Mutations in an antibody Fv modelled against a Kazal-like protein

The target was a Kazal-like domain-containing protein from Bacteroidota, possibly a single domain of a longer chain.

Target sequence: MKKISAVFILLSIITFSSCSKYKNDGCIDEKRIKENAPCNKMLLPVCGCNGKTYGNACVAENAGVLSWKEGKCN

The site comprised a loop from target Ile33 to Leu43, a strand from Lys52 to Tyr54, the adjoining Gly55 and Asn56, and the helical residues Glu30, Lys31, Val59, Asn62 and Ala63. The binder was an antibody Fv, numbered sequentially along its heavy and light chains.

Starting design: VH: EVQLVESGGGLVQPKGSLKLSCAASGFTFKKYSMNWVRQAPGKGLEWVARILSYRNDYATYYADSVKDRFTISRDDSQSMLYLQMNNLKTEDTAMYYCVRSKYYILFFGVVTVLAYWGQGTLVTVSA VL: DIQMTQSTSSLSASLGDRVTISCRASQDIYNYLNWYQQKPDGTVKVLIYYANKLHSGVPSRFSGSGSGTDYSLTISNLEQEDIATYFCQQSSGGYATFGGGTKLEIK

The two are predicted to dock like this:
Amino acid sequence: MKKISAVFILLSIITFSSCSKYKNDGCIDEKRIKENAPCNKMLLPVCGCNGKTYGNACVAENAGVLSWKEGKCN
Amino acid sequence: EVQLVESGGGLVQPKGSLKLSCAASGFTFKKYSMNWVRQAPGKGLEWVARILSYRNDYATYYADSVKDRFTISRDDSQSMLYLQMNNLKTEDTAMYYCVRSKYYILFFGVVTVLAYWGQGTLVTVSA
Amino acid sequence: DIQMTQSTSSLSASLGDRVTISCRASQDIYNYLNWYQQKPDGTVKVLIYYANKLHSGVPSRFSGSGSGTDYSLTISNLEQEDIATYFCQQSSGGYATFGGGTKLEIK
Repeated sequence: MKKISAVFILLSIITFSSCSKYKNDGCIDEKRIKENAPCNKMLLPVCGCNGKTYGNACVAENAGVLSWKEGKCN
Repeated sequence: EVQLVESGGGLVQPKGSLKLSCAASGFTFKKYSMNWVRQAPGKGLEWVARILSYRNDYATYYADSVKDRFTISRDDSQSMLYLQMNNLKTEDTAMYYCVRSKYYILFFGVVTVLAYWGQGTLVTVSA
Repeated sequence: DIQMTQSTSSLSASLGDRVTISCRASQDIYNYLNWYQQKPDGTVKVLIYYANKLHSGVPSRFSGSGSGTDYSLTISNLEQEDIATYFCQQSSGGYATFGGGTKLEIK
């Protein structure tokens, strides 16, 4: 079966066996997603913990991203 | 497969009250922001109210034209959206649509569209 | 409240034409601008989101442009099925405000 969905691949990539570490609390917290909350368009890219580049920290925060670093992802 | 079915419309006198319902199916209702949008005969679309999902503590937003007269609410266990309309006016006469939002996470923002529309229920406010 | 103005309320064009529909916001809405099509039977579909992103399943002859307070929807190579009313809608903050609509008819 080649379609290990992105969800299954994400789950199987977490190789440590700790239950609390694998609670599916990855990079995105759905409770933090803010629909329709505008951000300015200042280009100050950040690299989210999910490997996705956001245009600035405001966008990453509104997307529910739990942590990020300044700069684009590689 | 997303289905939104409105009911509860009808004829009502000015200053009266009416409660609209929307039965939702084909998706995980509790995860989505829901809206009411209305269209008066021969007129354009007017957004009326929004209620966010449990993730945002069911926060509500209202158009100025209906604020303090209308109350949006939801019952996630029954997949139902409601609109309680009080102190109705003739300008509230319209087709009322139940609408599910969809959001997109983009480089410069988290944006929302009014993606899925019901067939509508007609409210007529007339003396 | 943010007001959305579509200055043209109705528009007549021929098959194959290129049509542009304008929309103006009363203040900067930072590209939080969507376009909707309402067919004569009343059904409503999303065409464009975030000013210029084509929604899934929408023909590529539809495009959006603009920024700040001024936005446009362009329909190239107009087809019979494009008979509809077109609405812009701002989605900044928890609110959603529609323009007045532009009714498109084919000669």

All structures were predicted, and the binding outcomes were computed from them rather than measured. Each variant was made from, and compared with, the best design so far, called the incumbent.

Variant 1. Light Ser91, in CDR-L3, grazed target Asn36 and was mutated to Glu. The predicted affinity conferred by this mutation trailed that of the incumbent. The model could not place the variant reliably, but a longer, charged side chain may have been hard to accommodate beside Asn36.

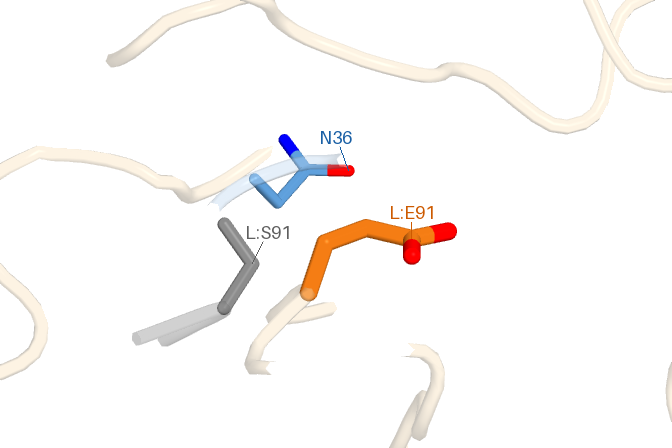
Light Ser91 to Glu beside target Asn36, with the old side chain in gray, the new one in orange and target residues in blue. Each close-up shows one of several predicted models, with close polar atoms joined by dashes; the text goes by what most predictions agree on, which may be fewer bonds.

Variant 2. Heavy Val110 to Thr altered a CDR-H3 residue that packed against target Asn62 and Ala63 and shared a backbone hydrogen bond with target Asn36. The predicted call was reduced binding, and the pose was uncertain. Threonine has nearly the shape of valine, so the likely cost was a hydroxyl where a methyl had packed.

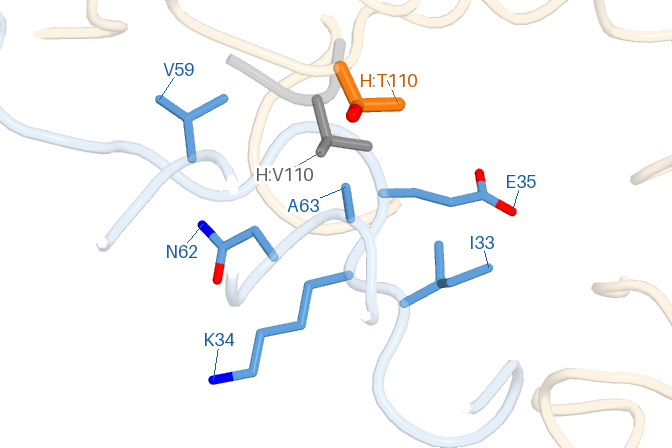
Heavy Val110 to Thr, with target Ile33, Lys34, Glu35, Val59, Asn62 and Ala63.

Variant 3. Heavy Phe107, in CDR-H3, lay against target Leu43, Thr53, Tyr54 and Gly55, and its backbone was hydrogen-bonded to that of Gly55. Introducing Tyr brought a decline in modelled binding. No dependable pose emerged, although the added hydroxyl may have suited this patch less well than a bare ring.

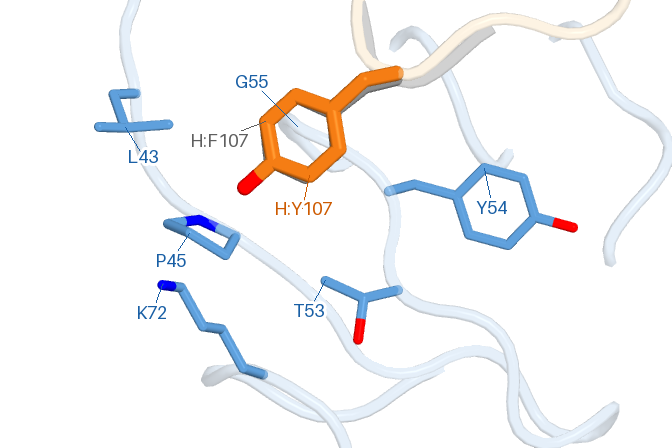
Heavy Phe107 to Tyr, with target Leu43, Pro45, Thr53, Tyr54, Gly55 and Lys72.

Variant 4. Heavy Thr112, in CDR-H3, both packed against and hydrogen-bonded to target Asn36. The Thr112 to Ile variant lost predicted affinity and could not be positioned with confidence. Isoleucine keeps the branched shape but lacks the hydroxyl, which suggested that the hydrogen bond mattered.

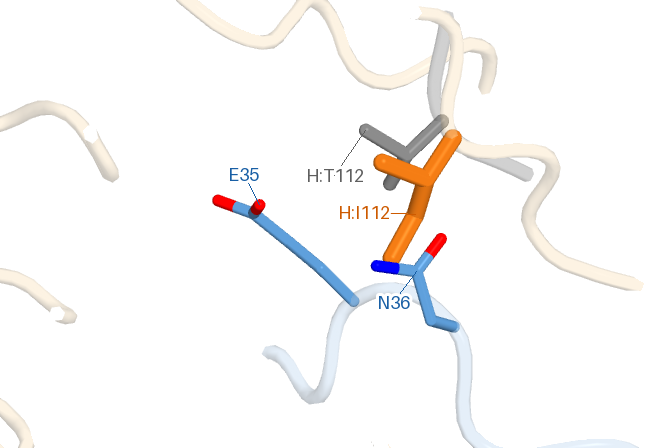
Heavy Thr112 to Ile near target Glu35 and Asn36, with the variant superimposed on the earlier design's pose.

Variant 5. Heavy Tyr103 to Trp enlarged a CDR-H3 ring that rested on target Ile33 and Glu35. The computed affinity fell short of the incumbent's. The binding mode was unresolved, leaving extra bulk and the missing hydroxyl as possible causes.

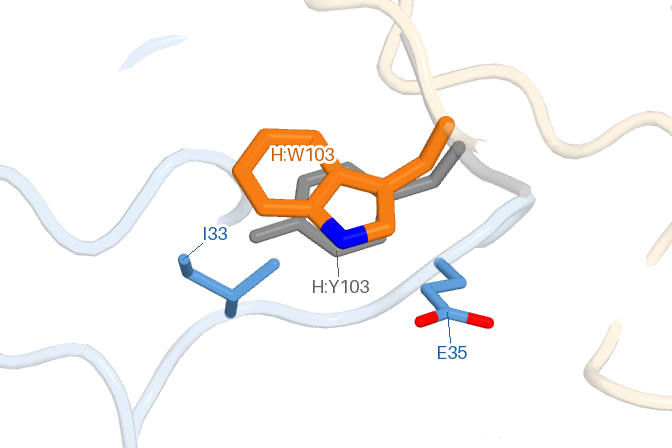
Heavy Tyr103 to Trp, with target Ile33 and Glu35.

Variant 6. Heavy Arg55, in CDR-H2, packed against target Glu30 and Lys31 and formed a salt bridge with Glu30. For Arg55 to Tyr, the prediction was weaker binding. Tyrosine cannot form a salt bridge, but without a trustworthy pose the decline could not be assigned to that loss.

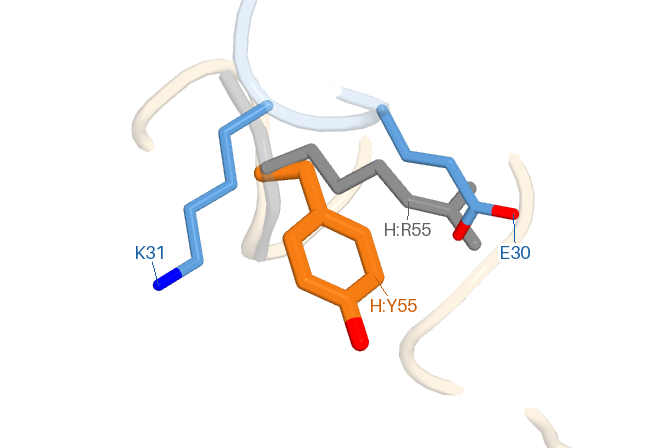
Heavy Arg55 to Tyr, with target Glu30 and Lys31.

Variant 7. Light Gly93, in CDR-L3, made a backbone hydrogen bond to the backbone of target Asn36. Introducing Ala lowered modelled binding. The variant had no well-defined placement, and it remained unclear why a single methyl was costly.

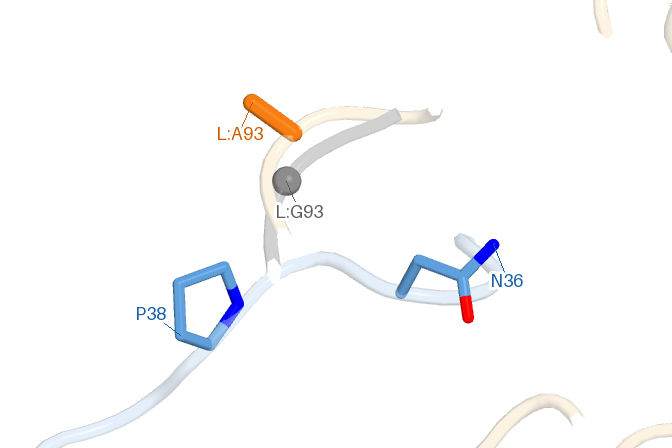
Light Gly93 to Ala near target Asn36 and Pro38, with the variant superimposed on the earlier design's pose.

Variant 8. Heavy Ile105, in CDR-H3, packed against target Ala63, and its backbone hydrogen-bonded to target Lys52. The Ile105 to Leu variant lost predicted affinity and yielded no reliable complex. The two residues are isomers, so the position of the branch probably mattered, either for packing or for the shape of the loop.

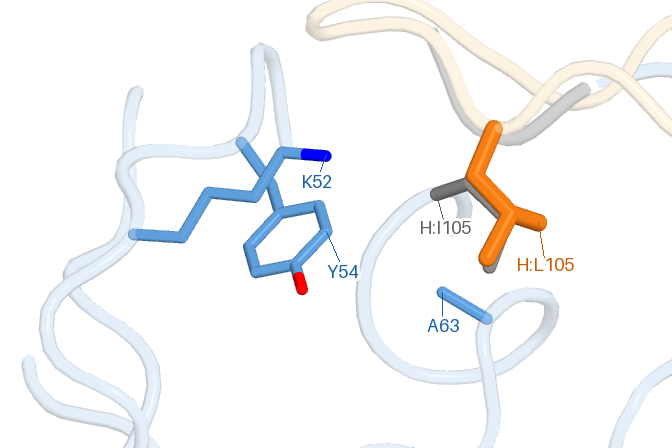
Heavy Ile105 to Leu near target Lys52, Tyr54 and Ala63, with the variant superimposed on the earlier design's pose.

Variant 9. Light Asn31 to Asp changed a CDR-L1 residue that hydrogen-bonded to target Lys41. The predicted affinity exceeded that of the incumbent, and the mutation was carried forward. Asp31 packed against Lys41 and formed a salt bridge with it, so the gain probably came from adding a complementary charge with little change in size. Elsewhere, heavy Arg50 gained a hydrogen bond to target Asn36 and heavy Thr112 gained one to the backbone of target Glu35, while heavy Val110 lost its backbone bond to Asn36.

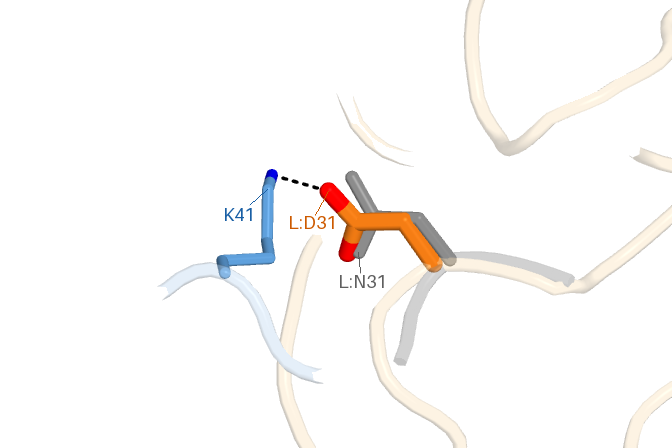
Light Asn31 to Asp, with target Lys41.

Variant 10. Heavy Gly109, in CDR-H3, made only marginal contact with target Val59 and was mutated to Lys. The predicted call was a large reduction in binding, with no credible pose. A long, charged side chain may have found no room beside the nonpolar valine, or the loop may have needed the flexibility of glycine.

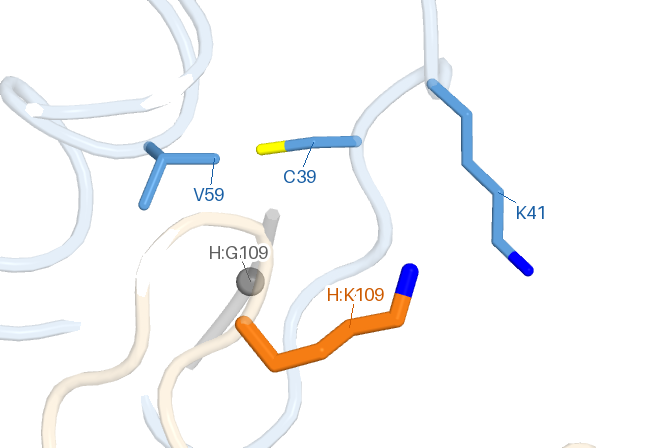
Heavy Gly109 to Lys, with target Cys39, Lys41 and Val59.

Variant 11. Heavy Phe107, still lying against target Leu43 and Thr53 to Gly55, was mutated to Leu. This brought a steep decline in modelled binding, and the placement was uncertain. Nonpolar character alone appeared insufficient, perhaps because leucine cannot cover the patch as a flat ring does.

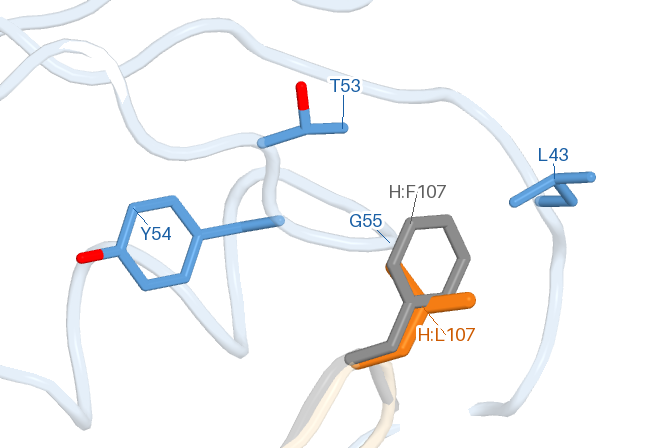
Heavy Phe107 to Leu, with target Leu43, Thr53, Tyr54 and Gly55.

Variant 12. In the incumbent, heavy Arg55 packed against target Glu30 and Lys31, and its salt bridge now went to target Glu35. The Arg55 to Phe variant roughly kept its predicted affinity but did not displace the incumbent. Phe55 preserved the packing without the salt bridge, suggesting that the charge was dispensable here. The contacts did not explain why Tyr had fared worse, and that variant had been built on a different incumbent.

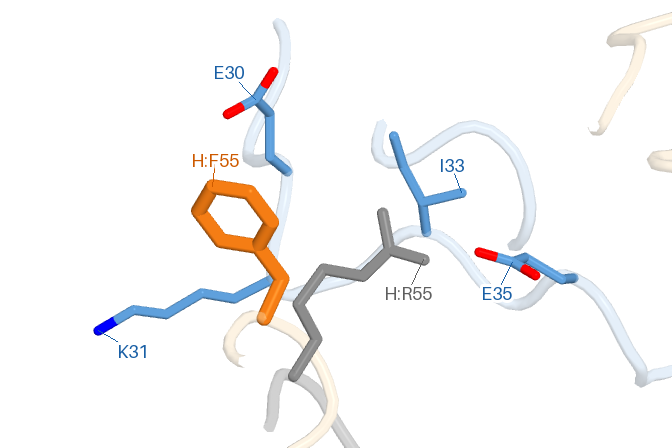
Heavy Arg55 to Phe, with target Glu30, Lys31, Ile33 and Glu35.

Variant 13. Light Gly93 to Asn altered the position whose backbone bonded to target Asn36. The computed affinity about equalled that of the incumbent, which was retained. Asn93 only brushed Asn36, the backbone bond was gone, and light Ser92 no longer packed against target Pro38. Glycine thus seemed not to be strictly required, although the contacts did not show why Asn was tolerated here when Ala had not been in the starting design.

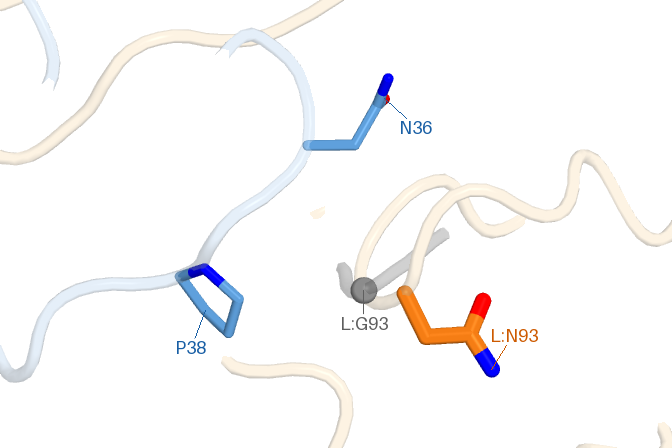
Light Gly93 to Asn, with target Asn36 and Pro38.

Variant 14. Heavy Phe107 to Asp put a short, acidic side chain in place of the ring that covered target Leu43 and Thr53 to Gly55. The prediction was much weaker binding, and the model settled on no clear pose. The mutation presumably removed the ring's packing while setting a charge against an uncharged surface.

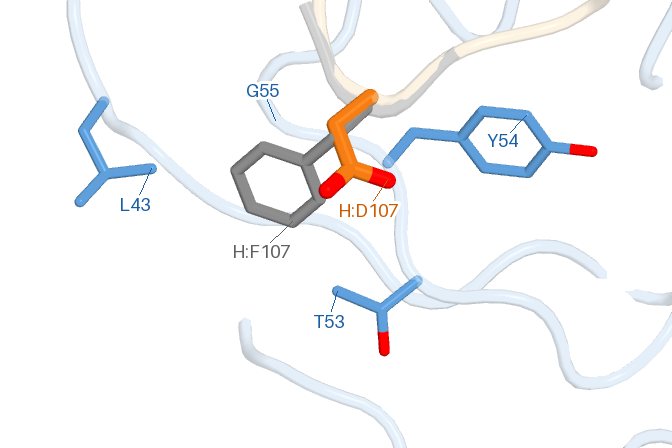
Heavy Phe107 to Asp, with target Leu43, Thr53, Tyr54 and Gly55.

Variant 15. Heavy Ile105 to Leu was tried again, now in the light Asp31 background, where the isoleucine simply packed against target Ala63. Introducing it caused a large drop in modelled binding, again without a reliable complex. The same direction in both backgrounds supported a preference for the shape of isoleucine.

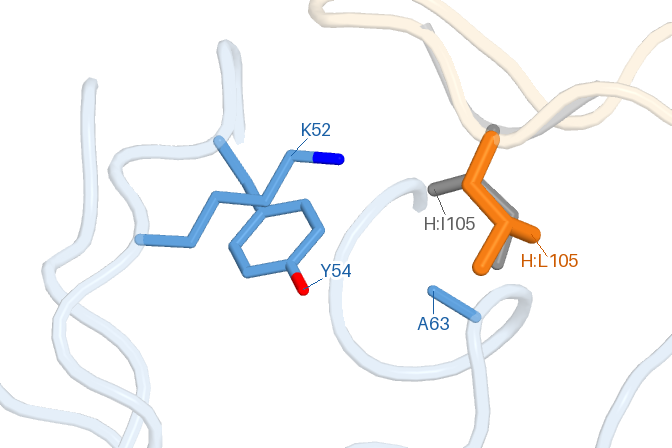
Heavy Ile105 to Leu, with target Lys52, Tyr54 and Ala63.

Variant 16. Heavy Phe107 to Tyr was also repeated in this background, where the ring still met target Leu43 and Thr53 to Gly55. The variant lost predicted affinity, though less than with Leu or Asp. Tyr107 kept the same packing partners and the backbone bond to Gly55, so the contacts did not account for the loss. The ordering suggested that an aromatic ring mattered most and that a hydroxyl on it carried a cost.

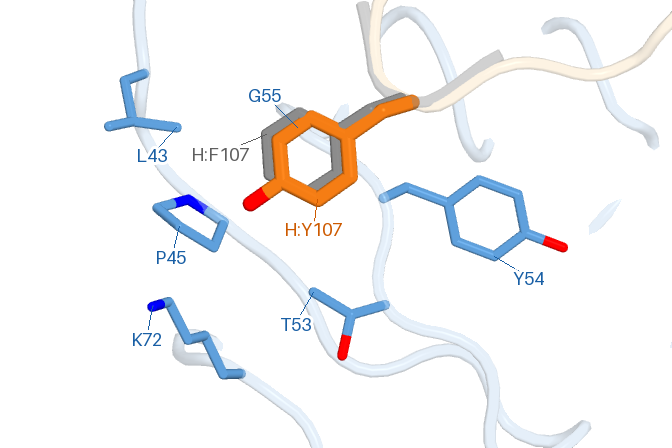
Heavy Phe107 to Tyr, with target Leu43, Pro45, Thr53, Tyr54, Gly55 and Lys72.

Variant 17. Heavy Asn56, in CDR-H2, lay just within reach of target Ile33 and was mutated to Lys. The predicted affinity far exceeded that of the incumbent, and the mutation was kept. Lys56 packed against target Lys31 and hydrogen-bonded to the backbone of Ile33, probably because its longer side chain spanned a gap that asparagine could not. Heavy Val110 regained its backbone bond to target Asn36, and heavy Thr112 added a backbone bond to Asn36 and exchanged its bond to the backbone of target Glu35 for one to the side chain. The hydrogen bonds from heavy Ser33 to Glu35 and from heavy Arg50 to Asn36 were lost, so the gain may partly have reflected a wider resettling of the interface.

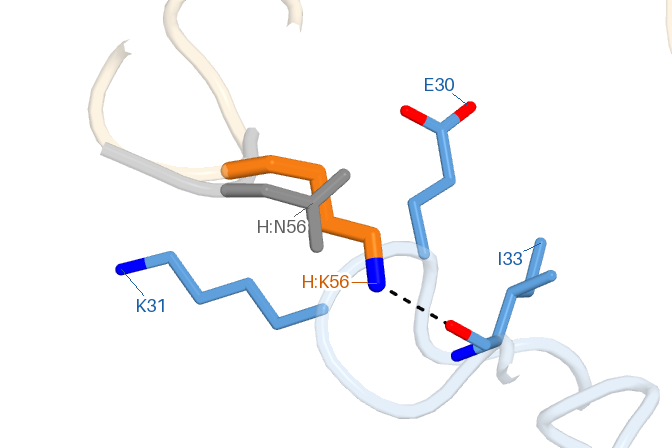
Heavy Asn56 to Lys near target Glu30, Lys31 and Ile33, with the earlier binder superimposed on the variant's pose.

The best design overall was variant 17, which carried light Asn31 to Asp and heavy Asn56 to Lys. Its interface was modelled with confidence, and its predicted binding was far stronger than that of the starting design.

Final design: VH: EVQLVESGGGLVQPKGSLKLSCAASGFTFKKYSMNWVRQAPGKGLEWVARILSYRKDYATYYADSVKDRFTISRDDSQSMLYLQMNNLKTEDTAMYYCVRSKYYILFFGVVTVLAYWGQGTLVTVSA VL: DIQMTQSTSSLSASLGDRVTISCRASQDIYDYLNWYQQKPDGTVKVLIYYANKLHSGVPSRFSGSGSGTDYSLTISNLEQEDIATYFCQQSSGGYATFGGGTKLEIK

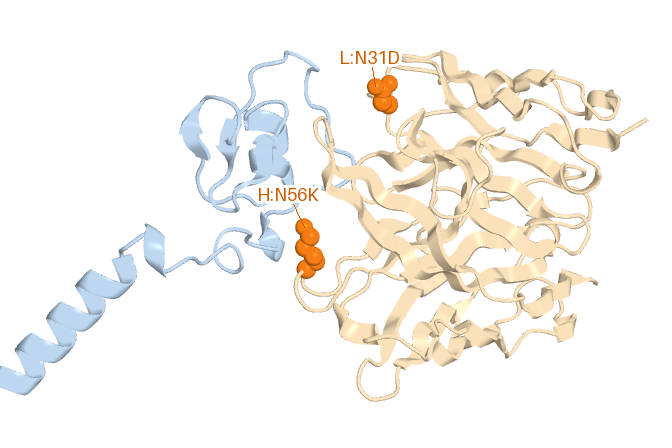
The whole final complex, with the target in pale blue, the binder in pale orange and the side chains that differ from the start as orange spheres.

Against this target, the predictions favored an unaltered CDR-H3 at the core of the interface. That meant Phe at heavy 107 over target Leu43 and Thr53 to Gly55, Ile at heavy 105 and Val at heavy 110 against target Ala63, Tyr at heavy 103 on target Ile33 and Glu35, and Gly at heavy 109. Heavy Phe108 also packed against target Lys41, Leu43 and Gly55 but was never varied. Around target Asn36, they favored a hydrogen-bonding Thr at heavy 112 and a small Ser at light 91.

The predicted gains came from polar partners outside that loop: an acidic residue at light 31 to pair with target Lys41, and a long hydrogen-bond donor, Lys, at heavy 56 to reach the backbone of target Ile33. Heavy 55 tolerated Phe and light 93 tolerated Asn, without benefit, while Tyr and Ala at those respective positions were disfavored in the starting design. The changes to avoid, according to the predictions, were loss of the ring at heavy 107, charged side chains at heavy 107, heavy 109 or light 91, and even conservative swaps among the CDR-H3 packing residues.